Researcher: A target phenylalanine lies among leucines and a methionine at this site, forming a greasy patch. The protein is a zinc-binding dehydrogenase from Actinomycetes, possibly just one domain, and the binder is a nanobody.

The target sequence is: GQRVLIHAGTGGVGMAAVQLARHLGLEVFATASKGKWDTLRAMGFDDDHISDSRSLEFEDKFRAATGGRGFDVVLDSLAGEFVDASLRLVAPGGVFLEMGKTDIRDPGVIAQQYPGVRYRAFDLFEGCSGHGDCGG

The starting nanobody is: QVQLQESGGGLVQSGGSLRLSCAASRNIPRLFAMGWYRQAPGNQRELVASILGVEFTRYVDSVKGRFTISRDIAENTVYLQMNSLNPEDTAVYYCKGFRLTDSDYYEYWGKGTQVTVSS

This is the structural model for those sequences.
Amino acid sequence: GQRVLIHAGTGGVGMAAVQLARHLGLEVFATASKGKWDTLRAMGFDDDHISDSRSLEFEDKFRAATGGRGFDVVLDSLAGEFVDASLRLVAPGGVFLEMGKTDIRDPGVIAQQYPGVRYRAFDLFEGCSGHGDCGG
Amino acid sequence: QVQLQESGGGLVQSGGSLRLSCAASRNIPRLFAMGWYRQAPGNQRELVASILGVEFTRYVDSVKGRFTISRDIAENTVYLQMNSLNPEDTAVYYCKGFRLTDSDYYEYWGKGTQVTVSS
């Protein structure tokens, strides 16, 4: 099956995304701060599918855990070098969904730096981000 | 109040095509993911196809190559193009939407639309 990496998997959005990804039949890997790993374990993650959201260790750990293949989808909310580490984990033809607002990259630059990665920024409040309709 | 509304179902001959549509009410913010499910009489509801974000699509094996899921983000609408239909595709087809926020997770179901494929 296909694999997804979800950063900050114990936040409200992260927990919802984990449930959604499992509902859709994806194998889910998550990062969280170490103090929240027991929450991920309670959600059914084994230790091979958990890494620290505050270090770059997830790149090497998850590359090994996926047999070098990486992820079909990455749901990102991090910034800086964490974005680049996450982009390197996207499998060929895979999708990088940027849900954070602090480090949105230029898709043309990403396409050159990471051939085969489909980079897409996704505003969770897109009904309020200039399209004319906000809910409610 | 109905928040997702399917359309495009009906009766079609084997080998034929149908296109299902599912629109969210205008007051619903953009959905993070949408999908199509189906339920034949006596069976459990099963996932048929899903789309995460704008372009990550998945299909159950029995429909790969025949069905295509797509969405119009601006209209908060999802489509299912169904080609090469066979009688085993006969079912009620349901739309499902998923909204993510910074703190909340919401699910929305449509009412379903009947698809009947005659031999």
């Amino acid at each position: 099956g296909q694999r997804v990496l979800i950063h900050a998997g114990t936040g409200g959005v992260g927990m919802a995304a984990v449930q959604l990804a499992r509902h859709l039949g994806l194998e889910v890997f998550a990062t969280a701060s170490k103090g929240k790993w027991d929450t991920l374990r309670a959600m059914g993650f084994d230790d091979d599918h958990i890494s620290d959201s505050r270090s770059l260790e997830f790149e090497d750990k998850f590359r090994a855990a996926t047999g070098g293949r990486g992820f079909d989808v990455v749901l990102d909310s991090l910034a800086g070098e964490f974005v680049d580490a996450s982009l390197r984990l996207v499998a060929p033809g895979g999708v990088f969904l940027e849900m954070g607002k602090t480090d949105i990259r230029d898709p043309g630059v990403i396409a050159q730096q990471y051939p085969g990665v489909r980079y897409r920024a996704f505003d969770l409040f897109e009904g309020c981000s200039g399209h004319g309709d906000c809910g409610g | 109040q109905v928040q997702l509304q399917e359309s495009g179902g009906g009766l079609v001959q084997s080998g034929g095509s149908l296109r299902l549509s599912c629109a969210a009410s205008r007051n619903i913010p953009r959905l993070f993911a949408m999908g199509w499910y189906r339920q034949a009489p006596g069976n459990q509801r099963e996932l048929v196809a899903s789309i995460l974000g704008v372009e990550f699509t998945r299909y159950v094996d029995s429909v790969k190559g025949r069905f295509t899921i797509s969405r119009d983000i601006a209209e908060n609408t999802v489509y299912l193009q169904m080609n090469s239909l066979n009688p085993e595709d006969t079912a009620v087809y349901y739309c499902k939407g998923f909204r993510l926020t910074d703190s909340d997770y919401y699910e929305y179901w449509g009412k379903g639309t009947q698809v009947t494929v005659s031999s």

How does it sit?

Modeller: The binder's Phe32, in CDR1, rests against that phenylalanine, target Phe122. CDR2 reaches the target's strands, and CDR3 lies along a helix. Every structure and outcome here is a prediction, with no measured affinity behind it. Numbering runs sequentially along each chain, not by an antibody scheme.

Researcher: The first step combines Leu52Ala and Glu55Tyr in CDR2 with Asp102Asn in CDR3. Leu52 grazes target Leu20, Val73, Leu75 and Leu97, Glu55 meets Arg118 and forms a salt bridge with Arg120, and Asp102 brushes Gly12 and Val13. What happens?

Modeller: It is a far poorer predicted binder than the start, which remains the running best. No reliable pose emerges, so the new contacts are unknown and no single mutation can be blamed.

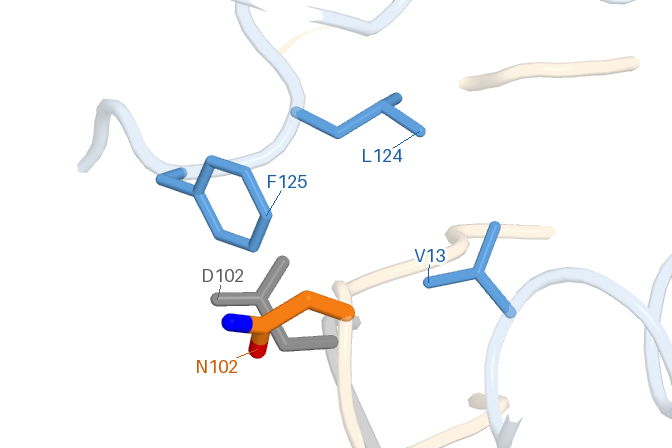
Asp102Asn is shown with target Val13, Leu124 and Phe125, with the old side chain gray, the new one orange and target residues blue. These views use one predicted model apiece and draw its polar contacts as dashes; the text follows the consensus of the predictions, so the two can differ.

Researcher: What about Glu55Tyr alone, replacing the acid beside target Arg118 and Arg120?

Modeller: That is predicted to be harmful and is dropped. The pose is again uncertain, but neutral tyrosine cannot form a salt bridge, which probably matters next to arginines.

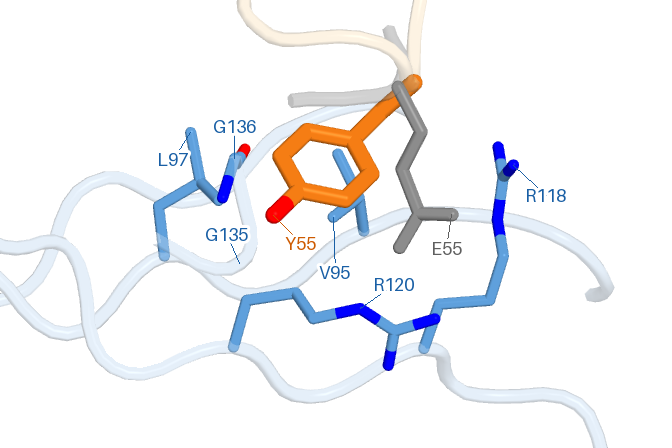
Glu55Tyr is shown with target Val95, Leu97, Arg118 and Arg120.

Researcher: Next is Gly53Leu in CDR2, where glycine only skims target Leu97 and Phe122.

Modeller: It scores about level with the start and is not kept. Leucine settles against both residues, but the binder's Phe32 loses target Met99 and its Val54 loses Arg120. The gains and losses may cancel.

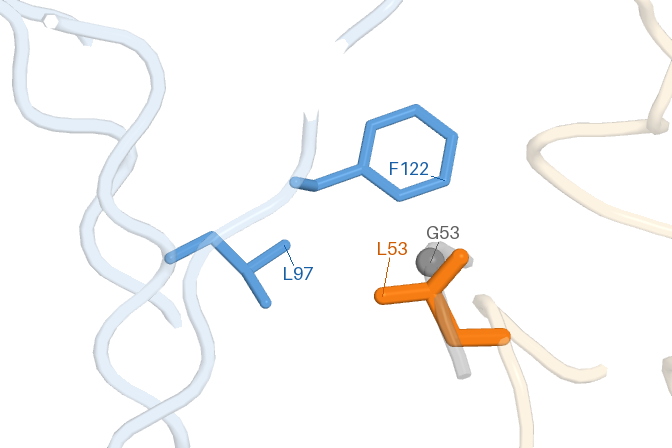
Gly53Leu is shown with target Leu97 and Phe122.

Researcher: And Pro29Ser and Arg30Ser in CDR1, with Leu52Met? Pro29 has no steady partner, Arg30 leans on target Glu126, and Leu52 lightly touches the hydrophobic patch.

Modeller: The set is predicted to be harmless, though no gain, so the start stands. Ser29 hydrogen-bonds to the backbone of target Glu126 and Gly127, Ser30 meets Phe122, and Met52 meets Leu97. New hydrogen bonds need not bring an advantage, perhaps because they replace bonds to water.

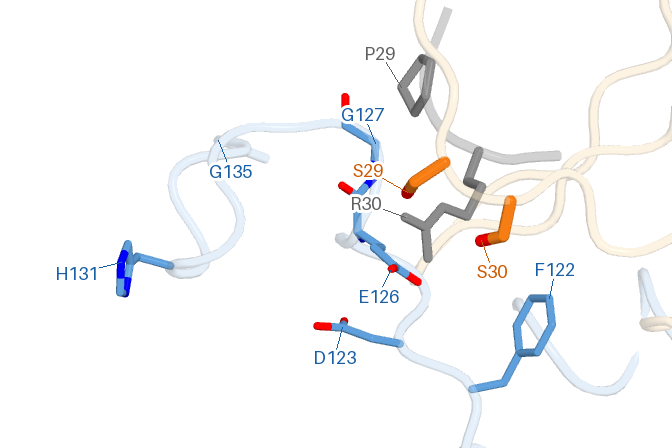
Arg30Ser and Pro29Ser are shown with target Phe122, Glu126 and Gly127.

Researcher: Asp104Gly changes a CDR3 residue with no consistent target contact. How does it fare?

Modeller: This is a better predicted binder and becomes the running best. Gly104 merely grazes target Ala16, while the binder's Leu100 gains Val13. Removing an unpaired charge or adding flexibility may let the loop settle against the helix.

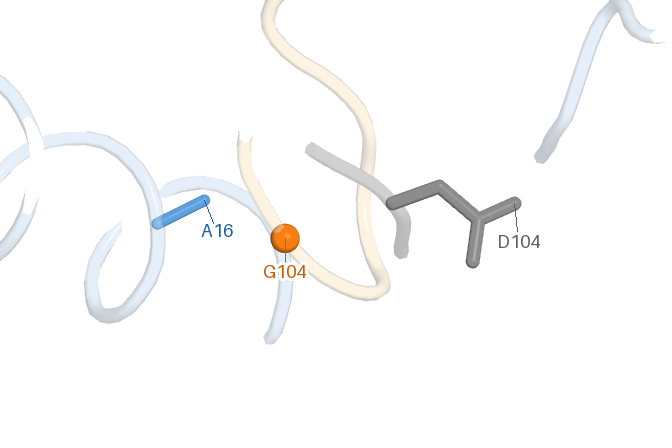
Asp104Gly is shown with target Ala16, the old binder laid onto the new pose.

Researcher: Now Leu52Phe, Arg58Asn and Leu100Phe. Leu52 touches target Leu24. Arg58, in CDR2, hydrogen-bonds to Gln2 and the Leu24 backbone and lies against Leu26. Leu100 covers Val13, Ala16, Ala17 and Leu124.

Modeller: The design scores far below the running best and is discarded. Both new rings reach target Leu20, but Asn58 keeps only the backbone bond, and the binder's Phe32 loses Leu75. Crowding or the loss of arginine's reach could be responsible; this step cannot separate them.

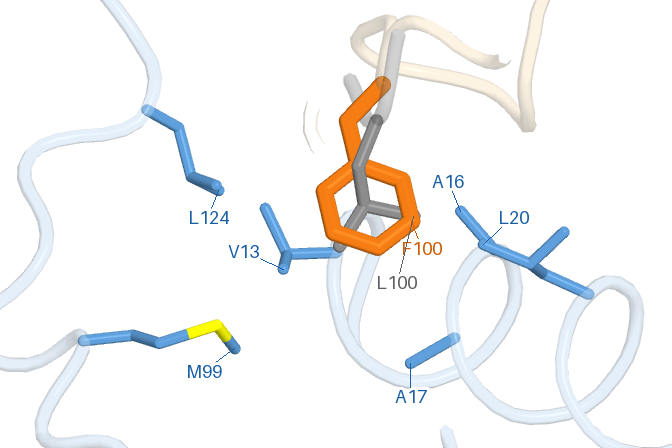
Leu100Phe is shown with target Val13, Ala16, Ala17, Leu20 and Leu124.

Researcher: What of Ala33Ser in CDR1 with Asp102Pro? Ala33 brushes target Leu24, and Asp102 now rests on Gly12.

Modeller: Together they are predicted to be helpful, and both are carried forward. Ser33 still only brushes Leu24, whereas Pro102 contacts Gly12, Val13 and Gly135. An uncharged ring plausibly suits that surface and steadies the loop, although the serine may contribute.

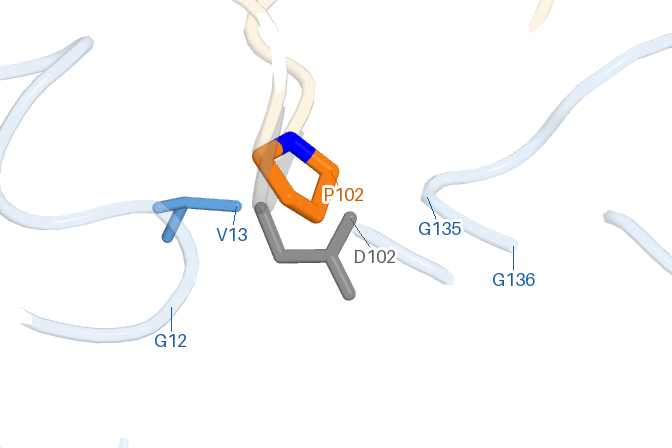
Asp102Pro is shown with target Gly12, Val13 and Gly135.

Researcher: Then come Glu55Asp, Phe98Tyr and Tyr105Gly. Glu55 now pairs with target Arg118 and Arg120. In CDR3, Phe98 touches Leu20, His23 and Leu24, while Tyr105 lies against Gln19 and Leu20 and hydrogen-bonds to His23.

Modeller: This scores above the running best and replaces it. Asp55 keeps the salt bridges and adds a hydrogen bond from its backbone to target Arg118. Tyr98 sits against Ala16 and Leu20 and hydrogen-bonds to the Ala16 backbone, while Gly105 just skims Ala16. Removing one ring may make room for the other, but the credit belongs to the group.

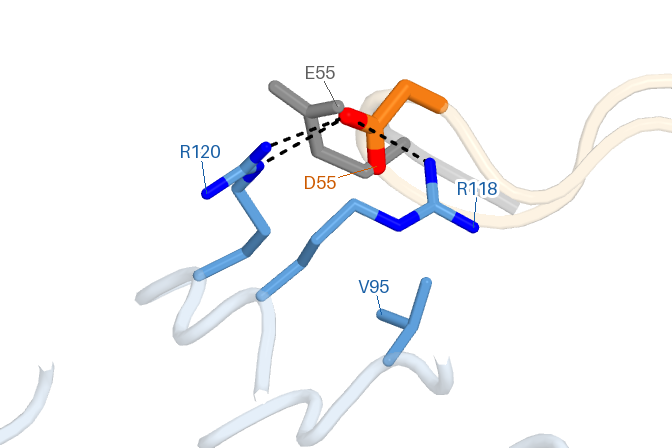
Glu55Asp is shown with target Val95, Arg118 and Arg120.

Researcher: Suppose Gly53Leu is paired with Pro102Asp. Gly53 still skims target Leu97 and Phe122, and Pro102 now lies against Phe125, Asp133 and Cys134.

Modeller: The result is a much poorer predicted binder, so neither stays. Leu53 meets Leu97 and Phe122 again, Asp102 retains only Phe125, and the binder's Phe32 loses Met99 and Leu124. Because Leu53 is neutral in the starting design, suspicion falls on placing an acid near target Asp133, though the leucine could behave differently here.

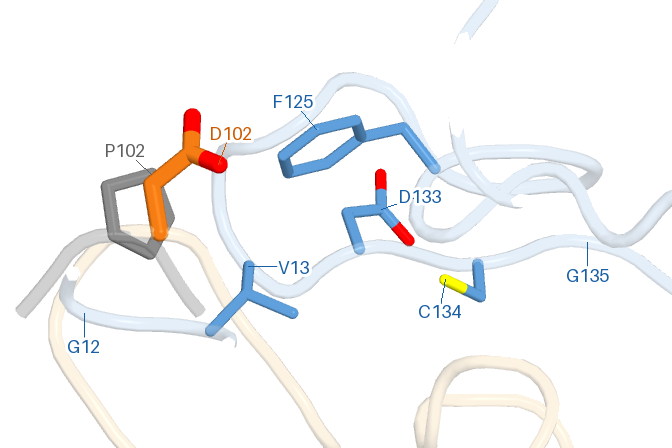
Pro102Asp is shown with target Phe125, Asp133 and Cys134.

Researcher: What does Phe56Gly do? That CDR2 ring spans target Gln2, Leu26, Asp72, Val73 and Val95.

Modeller: It is predicted to be very harmful and is rejected. Glycine keeps just a faint touch on Val95, and CDR1 loses contacts with target Glu126 and Gly127. As a lone mutation, it suggests that the ring anchors CDR2 by covering this partly hydrophobic surface.

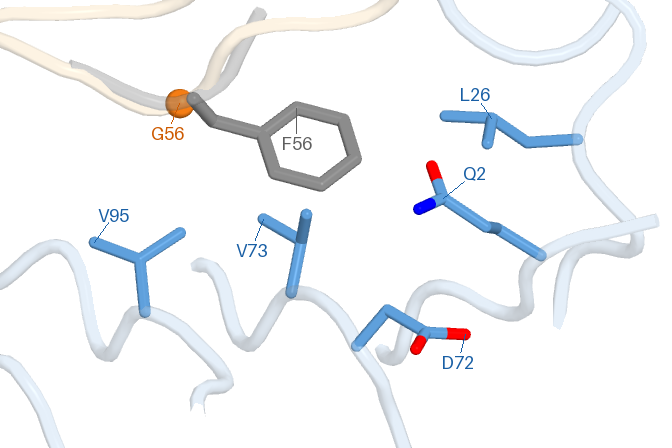
Phe56Gly is shown with target Gln2, Leu26, Asp72, Val73 and Val95.

Researcher: Consider Phe32Trp, Ser33Trp and Gly104Tyr. Phe32 nestles among target Leu20, Leu75, Leu97, Met99, Phe122 and Leu124. Ser33 grazes Leu20, and Gly104 grazes Gly12, Ala16 and Asp133.

Modeller: That design scores far below the running best and is set aside. It has no dependable pose. All the replacements are larger, so overcrowding is plausible, but where remains unclear.

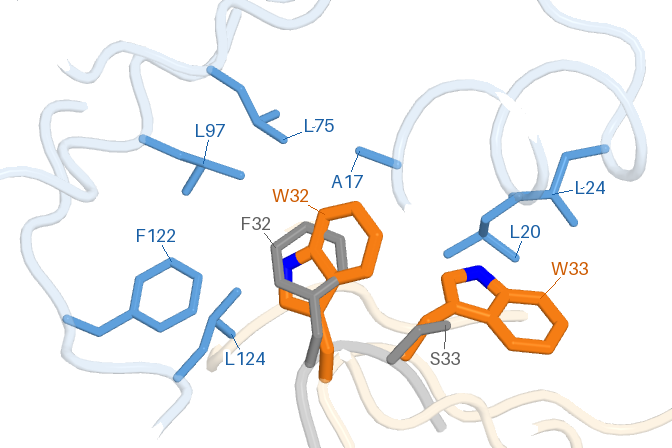
Phe32Trp and Ser33Trp are shown with target Leu20, Leu75, Leu97, Phe122 and Leu124.

Researcher: And Asp55Asn, at the residue that pairs with target Arg118 and Arg120?

Modeller: It is a poorer predicted binder, so Asp55 stays. Asparagine keeps its backbone bond to Arg118 and touches Val95, but the salt bridges vanish. With the shape nearly unchanged, charge is the likely cause, consistent with the tyrosine result.

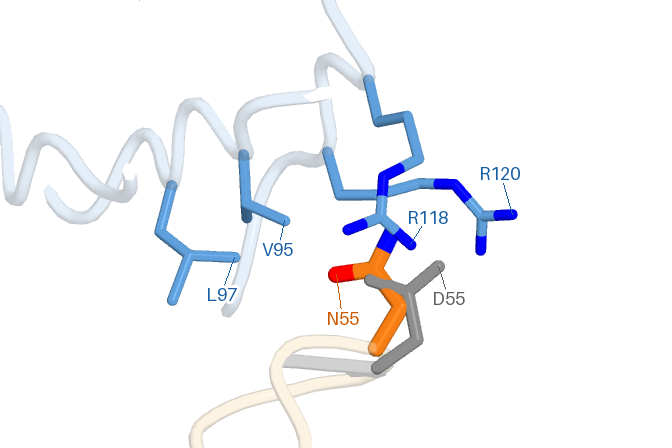
Asp55Asn is shown with target Val95, Arg118 and Arg120.

Researcher: How about Leu100Met with Thr101Val? Leu100 covers target Val13, Ala16, Ala17 and Leu124. Thr101 shares a backbone hydrogen bond with Val13 and also bonds to Asp133.

Modeller: The pair is predicted to be harmless but no better, and is not adopted. Met100 covers the same residues, while Val101 gives up the hydrogen bonds and rests against target Phe125 and Asp133. Nonpolar contact may make up for the lost bonds.

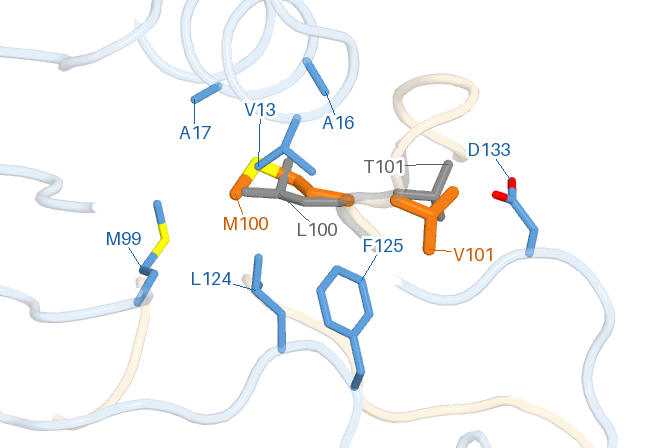
Leu100Met and Thr101Val are shown with target Val13, Ala16, Ala17, Leu124, Phe125 and Asp133.

Researcher: Take Ser33Thr together with Asp55Asn. Ser33 lightly touches target Leu20, and Asp55 holds the arginines.

Modeller: The combination is predicted to be strongly harmful, and the running best stands. No trustworthy pose appears. Asp55Asn alone costs less, so threonine's extra methyl may add a penalty, though no contacts confirm this.

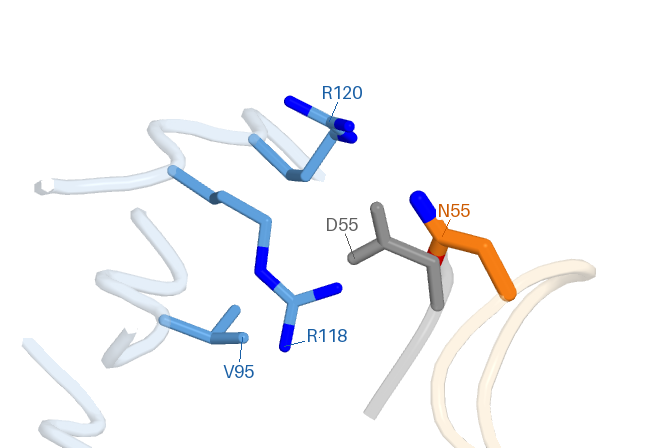
Asp55Asn is shown with target Val95, Arg118 and Arg120.

Researcher: And Leu100Ile with Pro102Val? Leu100 sits on target Val13, Ala16, Ala17 and Leu124, and Pro102 on Phe125, Asp133 and Cys134.

Modeller: It scores about the same as the running best, which is retained. Both replacements keep those partners. Val102 gains a backbone hydrogen bond with target Asp133, while the binder's Thr101 loses its bonds to Val13 and Asp133. Similar nonpolar side chains seem to serve equally well here.

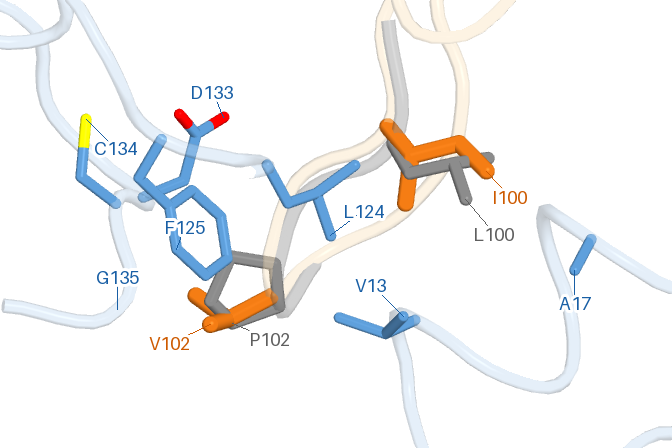
Pro102Val and Leu100Ile are shown with target Val13, Ala17, Leu124, Phe125, Asp133 and Cys134.

Researcher: Which design is best overall?

Modeller: The one carrying Ala33Ser, Glu55Asp, Phe98Tyr, Asp102Pro, Asp104Gly and Tyr105Gly. It is a far better predicted binder than the start, with a confidently modelled interface.

Its sequence is: QVQLQESGGGLVQSGGSLRLSCAASRNIPRLFSMGWYRQAPGNQRELVASILGVDFTRYVDSVKGRFTISRDIAENTVYLQMNSLNPEDTAVYYCKGYRLTPSGGYEYWGKGTQVTVSS

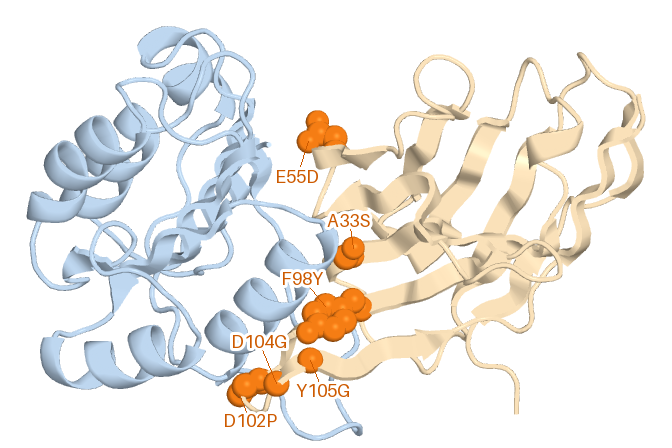
The whole final complex is shown with the target pale blue, the binder pale orange and side chains that differ from the start as orange spheres.

Researcher: So what does this target want from a binder?

Modeller: The predictions favor an acid at binder position 55, facing target Arg118 and Arg120, and a ring at 56, over Leu26, Val73 and Val95. Lone mutations support both. Phe32 in the hydrophobic patch and Arg58 beside target Gln2 also look worth keeping, although they change only in groups.

In CDR3, the predictions favor a medium-sized aliphatic residue at 100, proline or valine at 102, and glycine at 104, with Tyr98 and Gly105 supported as part of a set. They argue against neutralizing 55 or stripping the side chain from 56 and, less firmly, against an acid at 102 or added bulk at 32 and 33.